User: Which surface of this Burkholderia acyl carrier protein does the minibinder cover?

Target: MGNIDALDAVRTAIMQLHDVPTGQILPEHRLIEDLEMDSLALLELVMSLEECWQVSADRRQISSISTVLDLAAVLTRRC

Starting binder: SPRKEALVRRIIALIRKYPPRMVLEHIEFIVRILLDDGISPERIQRVLDALDPESQEAFRRYLPELQ

Folding the sequences together gives this model.
Amino acid sequence: MGNIDALDAVRTAIMQLHDVPTGQILPEHRLIEDLEMDSLALLELVMSLEECWQVSADRRQISSISTVLDLAAVLTRRC
Amino acid sequence: SPRKEALVRRIIALIRKYPPRMVLEHIEFIVRILLDDGISPERIQRVLDALDPESQEAFRRYLPELQ
């Protein structure tokens, strides 16, 4: 699973939750500050991706998520 | 307040959408959302009622001040 695939998955999930076209979602965009997600929207996004990709994000990983790229990195998980 | 009621409804919908195991892993985050928005005890009880027993126990551990 490549980083581009994970980035596209995050962008698609944001579009579904926030109704923003995927072409307007940049990797450096901050989920809360730039895409105006509230805390619950962020949790919904994380849980949706955890279910679809069968991954689990622990509290340290979730607390480090600021940008679209940060969330995509959680999905590609590196040991 | 319509905003607070909408928040509670969104949280209950999230609890019902995902397996209880996944909901349990994020109970602390849910509690923090409710505390930050000043949700009333009556609305908090509605959230509790939507949770499975294990998640209810975890929820109460994070909210002893509100009981």
């Amino acid at each position: 699973m490549g980083n581009i695939d994970a980035l596209d998955a995050v962008r698609t999930a944001i579009m579904q939750l926030h109704d923003v076209p995927t072409g307007q979602i940049l990797p450096e965009h901050r989920l809360i500050e730039d895409l105006e997600m509230d805390s619950l929207a962020l949790l919904e996004l994380v849980m949706s991706l955890e279910e679809c990709w069968q991954v689990s994000a622990d509290r340290r990983q979730i607390s480090s998520i600021s940008t679209v790229l940060d969330l995509a990195a959680v999905l590609t998980r590196r040991c | 307040s319509p905003r607070k009621e909408a928040l509670v409804r969104r949280i209950i919908a999230l609890i019902r959408k995902y397996p209880p195991r996944m909901v349990l892993e994020h109970i602390e985050f849910i509690v923090r959302i409710l505390l930050d928005d000043g949700i009333s005890p009556e609305r908090i009880q509605r959230v509790l009622d939507a949770l499975d027993p294990e998640s209810q126990e975890a929820f109460r551990r994070y909210l002893p001040e509100l009981q």

Advisor: It covers a mostly helical face, where the target's Leu40, Leu43 and Met47 form a hydrophobic strip bordered by acidic Asp38, Glu44, Glu50 and Glu51 and by Arg59. The binder meets it with its first two helices and the loop between them. Nothing here has been assayed; all structures and effects on binding are model predictions.

User: Each mutant is compared with the parent, the best design so far. Do asparagine in place of the binder's Tyr18 and tryptophan in place of Met22 improve binding, or are they a liability?

Advisor: They're a large predicted liability. Tyr18, in the loop, packs on the target's Met47, Ser48 and Glu51 and hydrogen-bonds to Ser48's backbone, while Met22 covers Met47 and Glu51. The mutant has no reliable pose, and either the lost ring or the added bulk could be responsible.

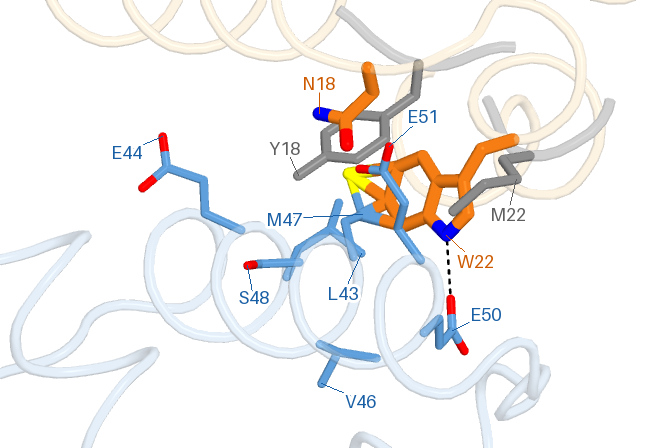
Asn18 and Trp22 near the target's Met47, Ser48 and Glu51, with old side chains gray, new ones orange and target residues blue. These views use one predicted model apiece and draw its polar contacts as dashes; only those that persist from model to model count as bonds in the text.

User: Were the binder to carry phenylalanine in place of Leu14, how would it fare?

Advisor: Likely worse than the parent. Leu14, on the first helix, sits against the target's Leu43, Glu44 and Met47. The ring keeps these and adds Leu40, but the binder's Leu7 loses Leu40 and Tyr18 shifts from Ser48 toward Glu44, suggesting crowding.

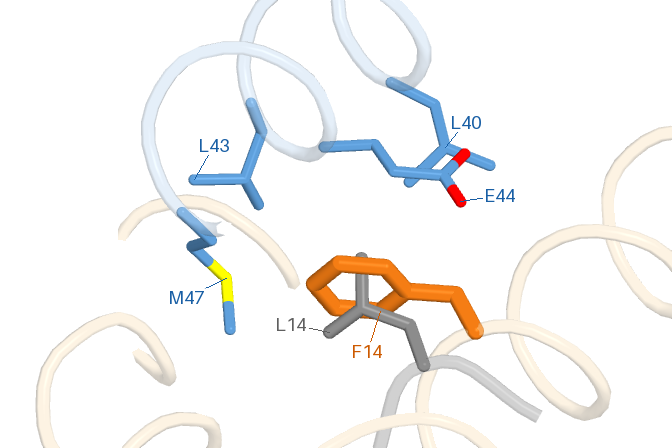
Phenylalanine in place of Leu14, beside the target's Leu40, Leu43, Glu44 and Met47.

User: Does glutamine in place of Tyr18, with serine in place of Glu25, enhance binding?

Advisor: No, it reduces predicted binding. Gln18 keeps only the target's Met47. Ser25 removes a negative charge near the target's Glu50 but makes no lasting contact. The lost ring probably outweighs any relief, though the effects aren't separated.

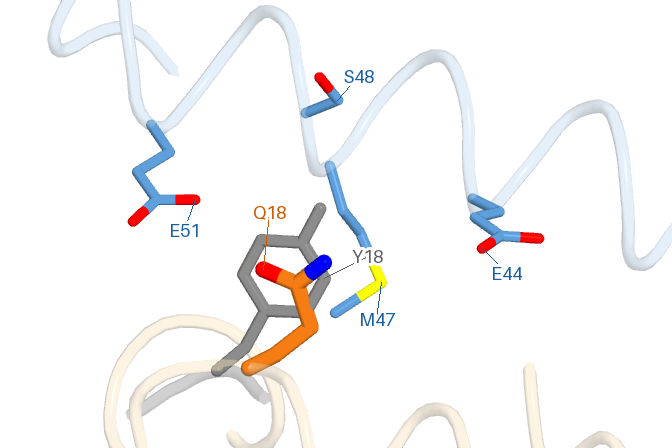
Glutamine in place of Tyr18, with the target's Met47, Ser48 and Glu51.

User: True or false: tyrosine in place of Leu14 changes binding very little.

Advisor: False; modelled binding deteriorates sharply. Tyr14 retains the target's Glu44 but loses Leu43 and Met47, and a new salt bridge from the binder's Arg10 to Glu44 doesn't compensate. A ring seems too large here, and a hydroxyl may suit this greasy spot even less.

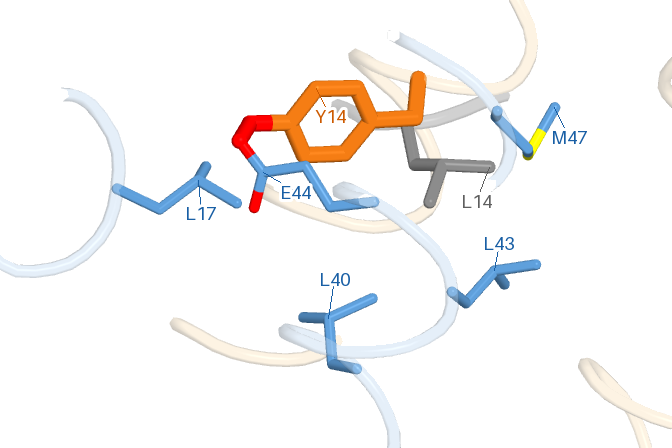
Tyrosine in place of Leu14, near the target's Leu43, Glu44 and Met47.

User: Would a mutant with phenylalanine in place of Leu7 and glutamine in place of Arg10 beat the parent?

Advisor: Probably not; it's predicted to fall short. Both first-helix positions still pack on the target's Leu40, but neutral glutamine gives up the salt bridge to Asp38, and the binder's Tyr18 loses its hydrogen bond. Either mutation could contribute.

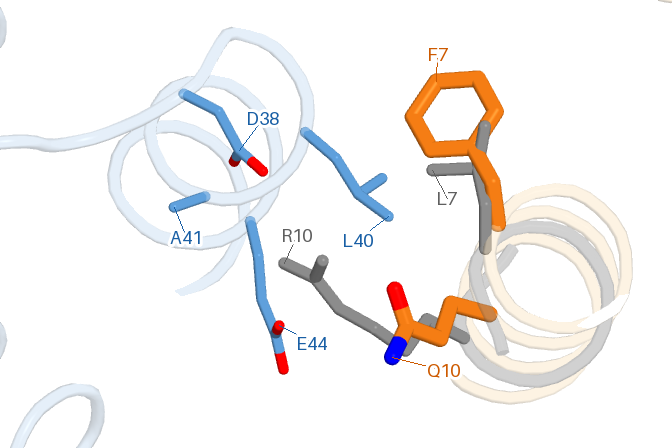
Phe7 and Gln10 in place of leucine and arginine, by the target's Asp38 and Leu40.

User: Do leucine in place of Glu25 and aspartate in place of Glu28 help or hurt?

Advisor: Neither; the pair is predicted to be neutral. On the second helix, Leu25 only grazes the target's Glu50, Ser56 and Ala57. Asp28, though shorter, keeps the salt bridge to the target's Arg59, so either acid seems to serve.

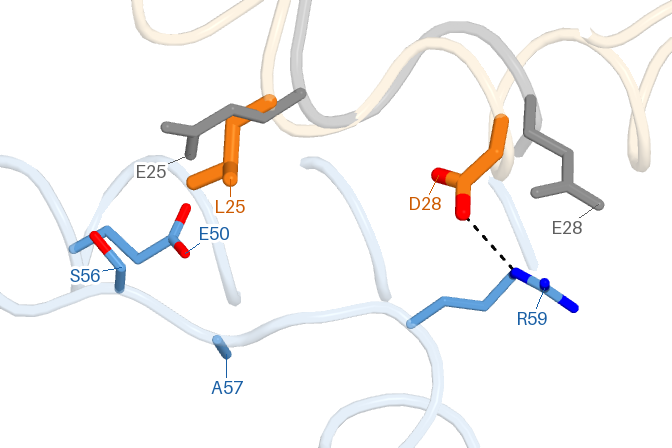
Leu25 and Asp28 in place of glutamates, with the target's Glu50, Ser56 and Arg59.

User: How would the binder fare with methionine in place of Arg10 and isoleucine in place of Glu28?

Advisor: Far worse than the parent, by prediction. The model can't place it with confidence. Uncharged side chains cannot form the old salt bridges to the target's Asp38 and Arg59, which may together hold the binder in register.

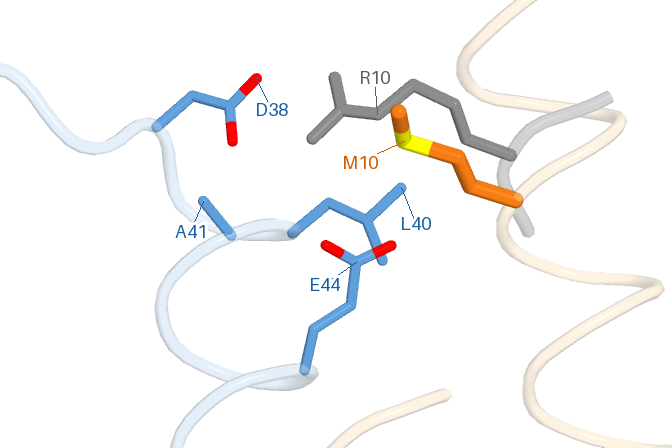
Methionine in place of Arg10, laid onto the parent's pose near the target's Asp38 and Leu40.

User: Does isoleucine in place of Arg10, with glutamate in place of Leu14, enhance binding?

Advisor: No, it greatly reduces computed binding. The pose is again uncertain. Isoleucine cannot pair with the target's Asp38, and glutamate would bring a charge against Leu43 and Met47, beside the like-charged Glu44. Both are plausible costs.

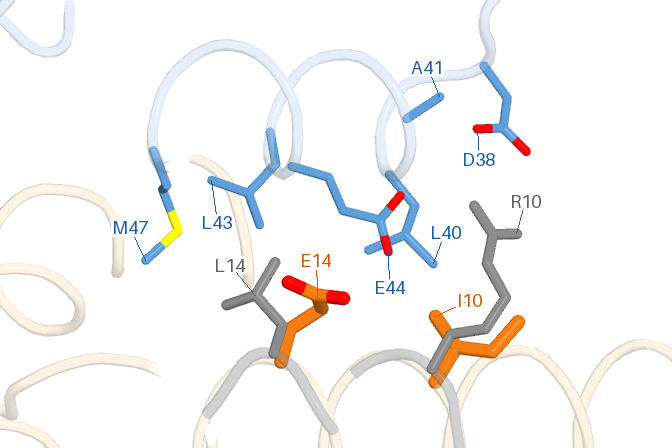
Ile10 and Glu14 in place of arginine and leucine, near the target's Asp38, Leu43, Glu44 and Met47.

User: True or false: phenylalanine in place of Leu7, with lysine in place of Glu28, makes little difference.

Advisor: False; predicted binding deteriorates. Phe7 packs on the target's Leu40 as leucine does, while Lys28 loses the salt bridge to Arg59, whose charge it now shares. That reversal is the natural suspect, but Phe7 is never tested alone.

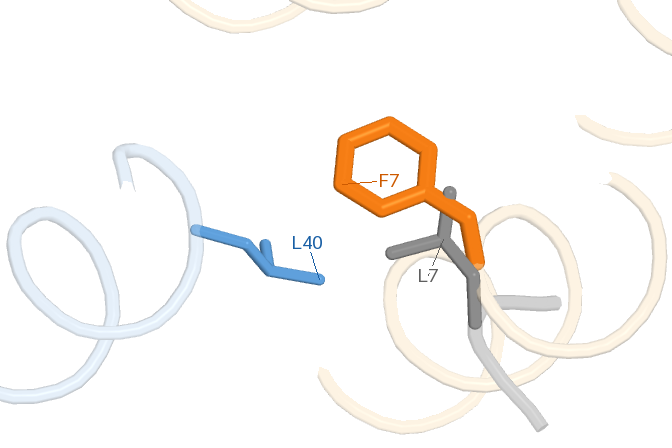
Phenylalanine in place of Leu7, against the target's Leu40.

User: Assuming phenylalanine in place of Tyr18 and lysine in place of His26, would the mutant beat the parent?

Advisor: Most likely, yes, and this predicted gain makes it the new parent. Phe18 gives up the hydrogen bond but keeps the ring's packing and adds the target's Glu44. Lys26, on the second helix, still lies along Leu43 and Met47, reaches Ile62, and turns histidine's hydrogen bond with Glu50 into a salt bridge. The binder's Phe29 also trades Ser39 for Arg59. Neither mutation can be credited alone.

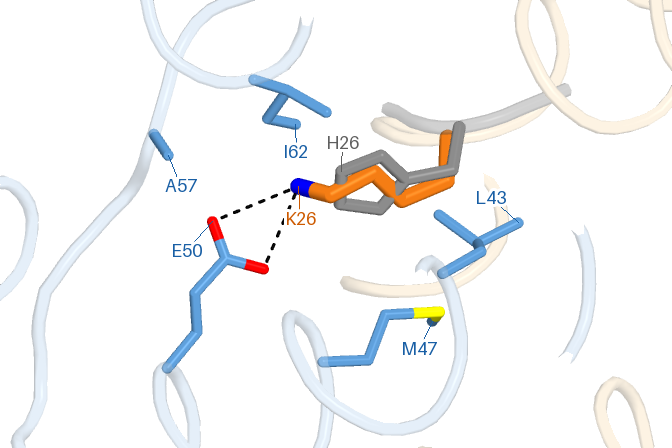
Lysine in place of His26, among the target's Leu43, Met47, Glu50 and Ile62.

User: Are leucine in place of Phe18 and asparagine in place of Arg32 an improvement or a liability?

Advisor: A predicted liability. Leu18 loses the target's Glu44 and Ser48, and the binder's Leu14 slips off Leu43. Asn32 removes a positive charge near the target's Arg59, but the thinner packing appears to matter more.

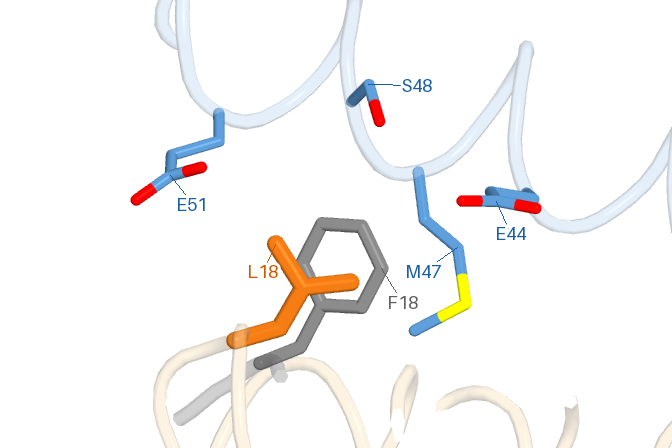
Leucine in place of Phe18, with the target's Glu44, Met47, Ser48 and Glu51.

User: Were it to carry isoleucine in place of Val23, how would it do?

Advisor: Likely on par with the parent. Either side chain merely brushes the target's Met47, so the extra carbon seems to offer little. The binder's Phe18 loses Glu44 without evident cost.

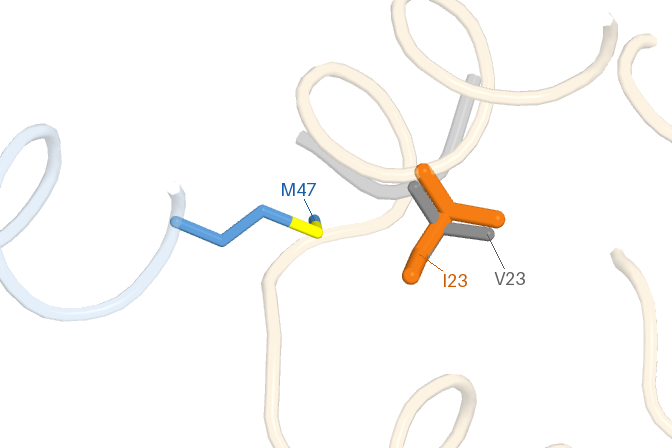
Isoleucine in place of Val23, near the target's Met47.

User: Does alanine in place of Met22 enhance binding?

Advisor: No, predicted binding is essentially unaltered. Alanine gives up most of methionine's contact with the target's Met47 and Glu51, while the binder's Pro19 now meets Glu51. That packing appears dispensable.

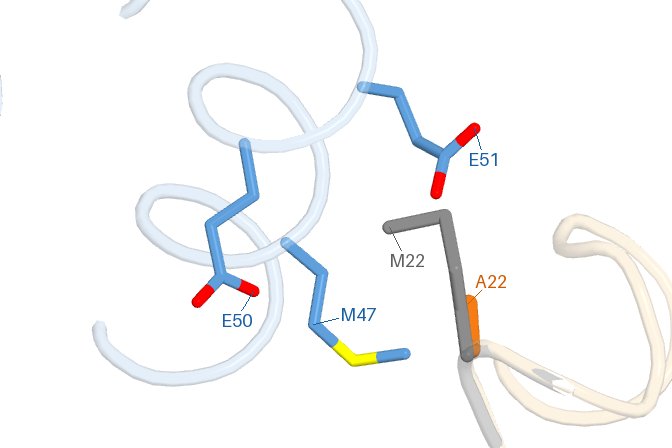
Alanine in place of Met22, beside the target's Met47 and Glu51.

User: True or false: valine in place of Phe18 barely changes binding.

Advisor: False; computed binding drops steeply. Valine reaches only the target's Met47, abandoning Glu44, Ser48 and Glu51, and Glu44's salt bridge passes from the binder's Lys17 to Arg10. As a lone mutation, it points to the value of the ring's broad face.

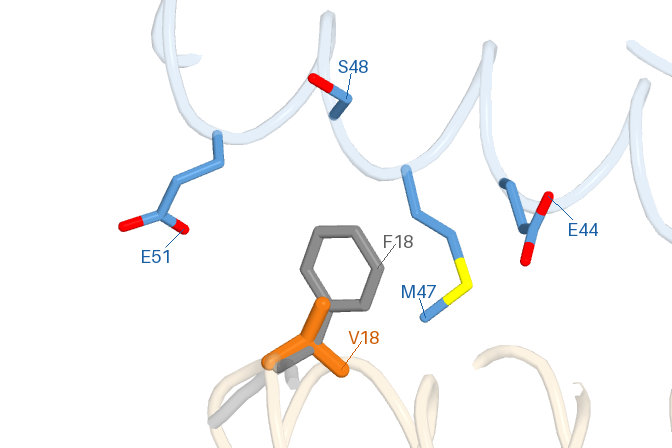
Valine in place of Phe18, with the target's Glu44, Met47, Ser48 and Glu51.

User: Would alanine in place of Lys26 beat the parent?

Advisor: Probably not; it's expected to fall far short. No dependable pose emerges. Alanine can supply neither lysine's packing on the target's Leu43, Met47 and Ile62 nor its charge for Glu50, suggesting that this side chain is an anchor.

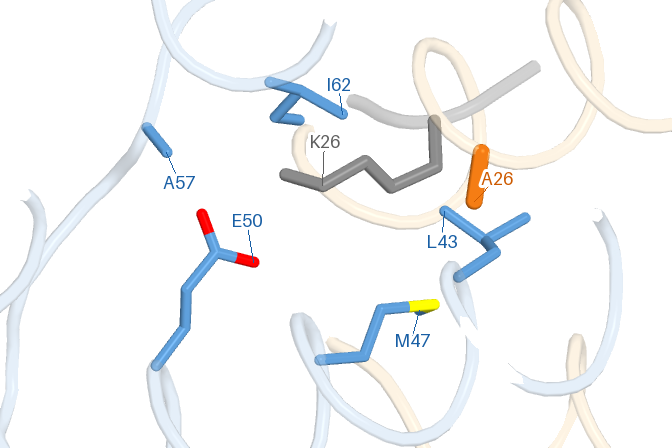
Alanine in place of Lys26, laid onto the parent's pose by the target's Leu43, Met47, Glu50 and Ile62.

User: Does alanine in place of Pro64 improve binding, or is it a liability?

Advisor: It improves predicted binding and is carried forward. Neither residue, on the fourth helix, has steady contact with the target. The binder's Arg32 no longer sits near the target's Arg59, and alanine generally suits helices better, but the contacts don't really explain the gain.

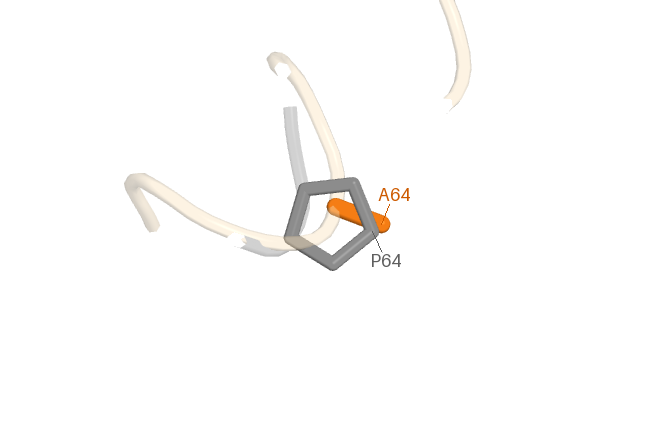
Alanine in place of Pro64, with no target residue close enough to draw.

User: How would it fare with arginine in place of Glu25?

Advisor: Likely level with the parent. Glutamate only skims the target's Ser56, whereas arginine hydrogen-bonds to it. A bond at the rim may gain little over one to water.

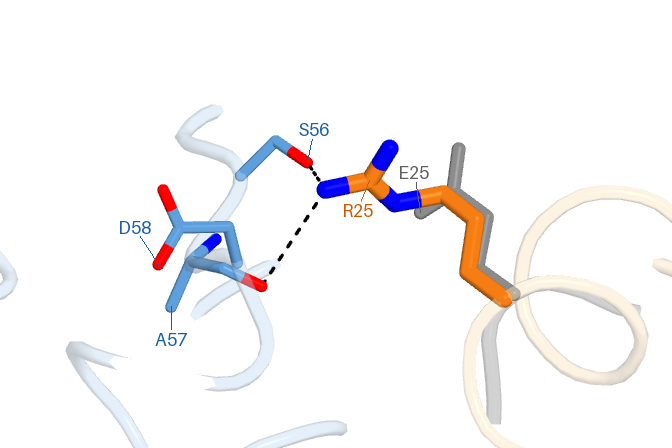
Arginine in place of Glu25, near the target's Ser56, Ala57 and Asp58.

User: Does phenylalanine in place of Lys26, with leucine in place of Phe29, enhance binding?

Advisor: No, modelled binding is much reduced. Phe26 keeps lysine's packing and adds the target's Val46, but forfeits the Glu50 salt bridge. Leu29 holds Leu43 yet loses Arg59 and Ile62. The binder's Leu7 and Phe18 also lose Leu40 and Glu51, respectively. The blame can't be divided.

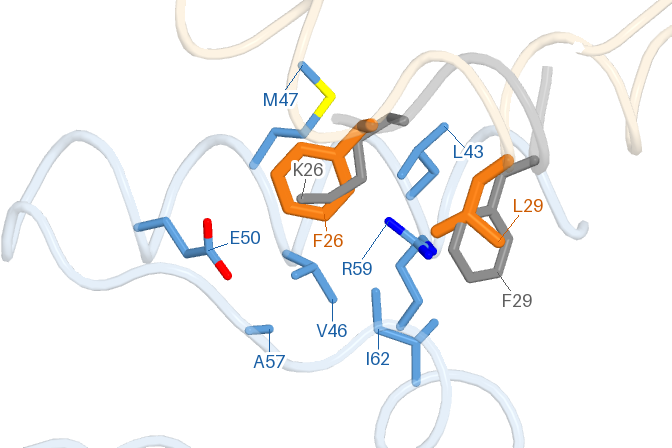
Phe26 and Leu29 in place of lysine and phenylalanine, with the target's Leu43, Val46, Glu50, Arg59 and Ile62.

User: True or false: methionine in place of Phe18, with aspartate in place of Glu28, changes binding very little.

Advisor: False; predicted binding worsens. Met18 keeps the target's Met47 and Glu51 but loses Glu44 and Ser48. Asp28 preserves the Arg59 salt bridge and was tolerated earlier, so the missing ring is the likelier cause.

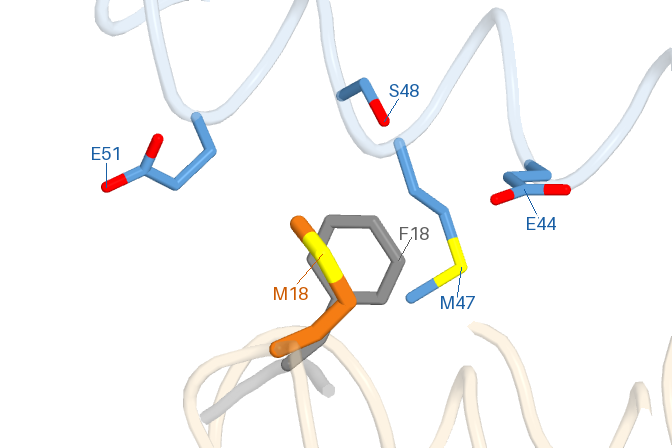
Methionine in place of Phe18, with the target's Glu44, Met47, Ser48 and Glu51.

User: Which design is best overall?

Advisor: The one carrying Phe18, Lys26 and Ala64, which has a confidently modelled interface and is predicted to bind far better than the start.

Its sequence: SPRKEALVRRIIALIRKFPPRMVLEKIEFIVRILLDDGISPERIQRVLDALDPESQEAFRRYLAELQ

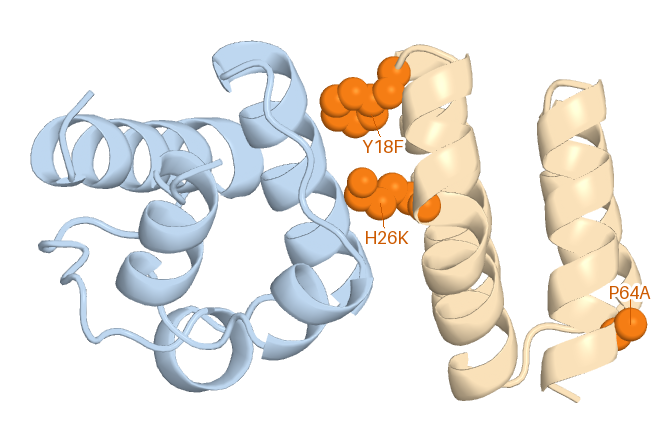
The final complex, target pale blue and binder pale orange, with the changed side chains at 18, 26 and 64 as orange spheres.

User: What does this target want from a binder?

Advisor: The predictions favor hydrophobic cover for its central strip: the binder's Leu7, Ile11 and Ile33 on Leu40, Leu14 against Leu43 and Met47, and Phe29 over Leu43, Arg59 and Ile62. Position 18 does best with an aromatic ring spanning Glu44 to Glu51, and position 26 with lysine, whose chain packs while its tip pairs with Glu50. Around the rim, they favor keeping the binder's Arg10 opposite Asp38, Lys17 by Glu44 and an acid at 28 opposite Arg59. Away from the interface, alanine is preferred to proline at 64, while positions 22, 23 and 25 show some tolerance.

They argue against rings at 14, nonaromatic residues at 18 and truncation at 26 and, on the weaker evidence of paired mutations, against an acid at 14 or losing the charge pairs at 10, 26 and 28.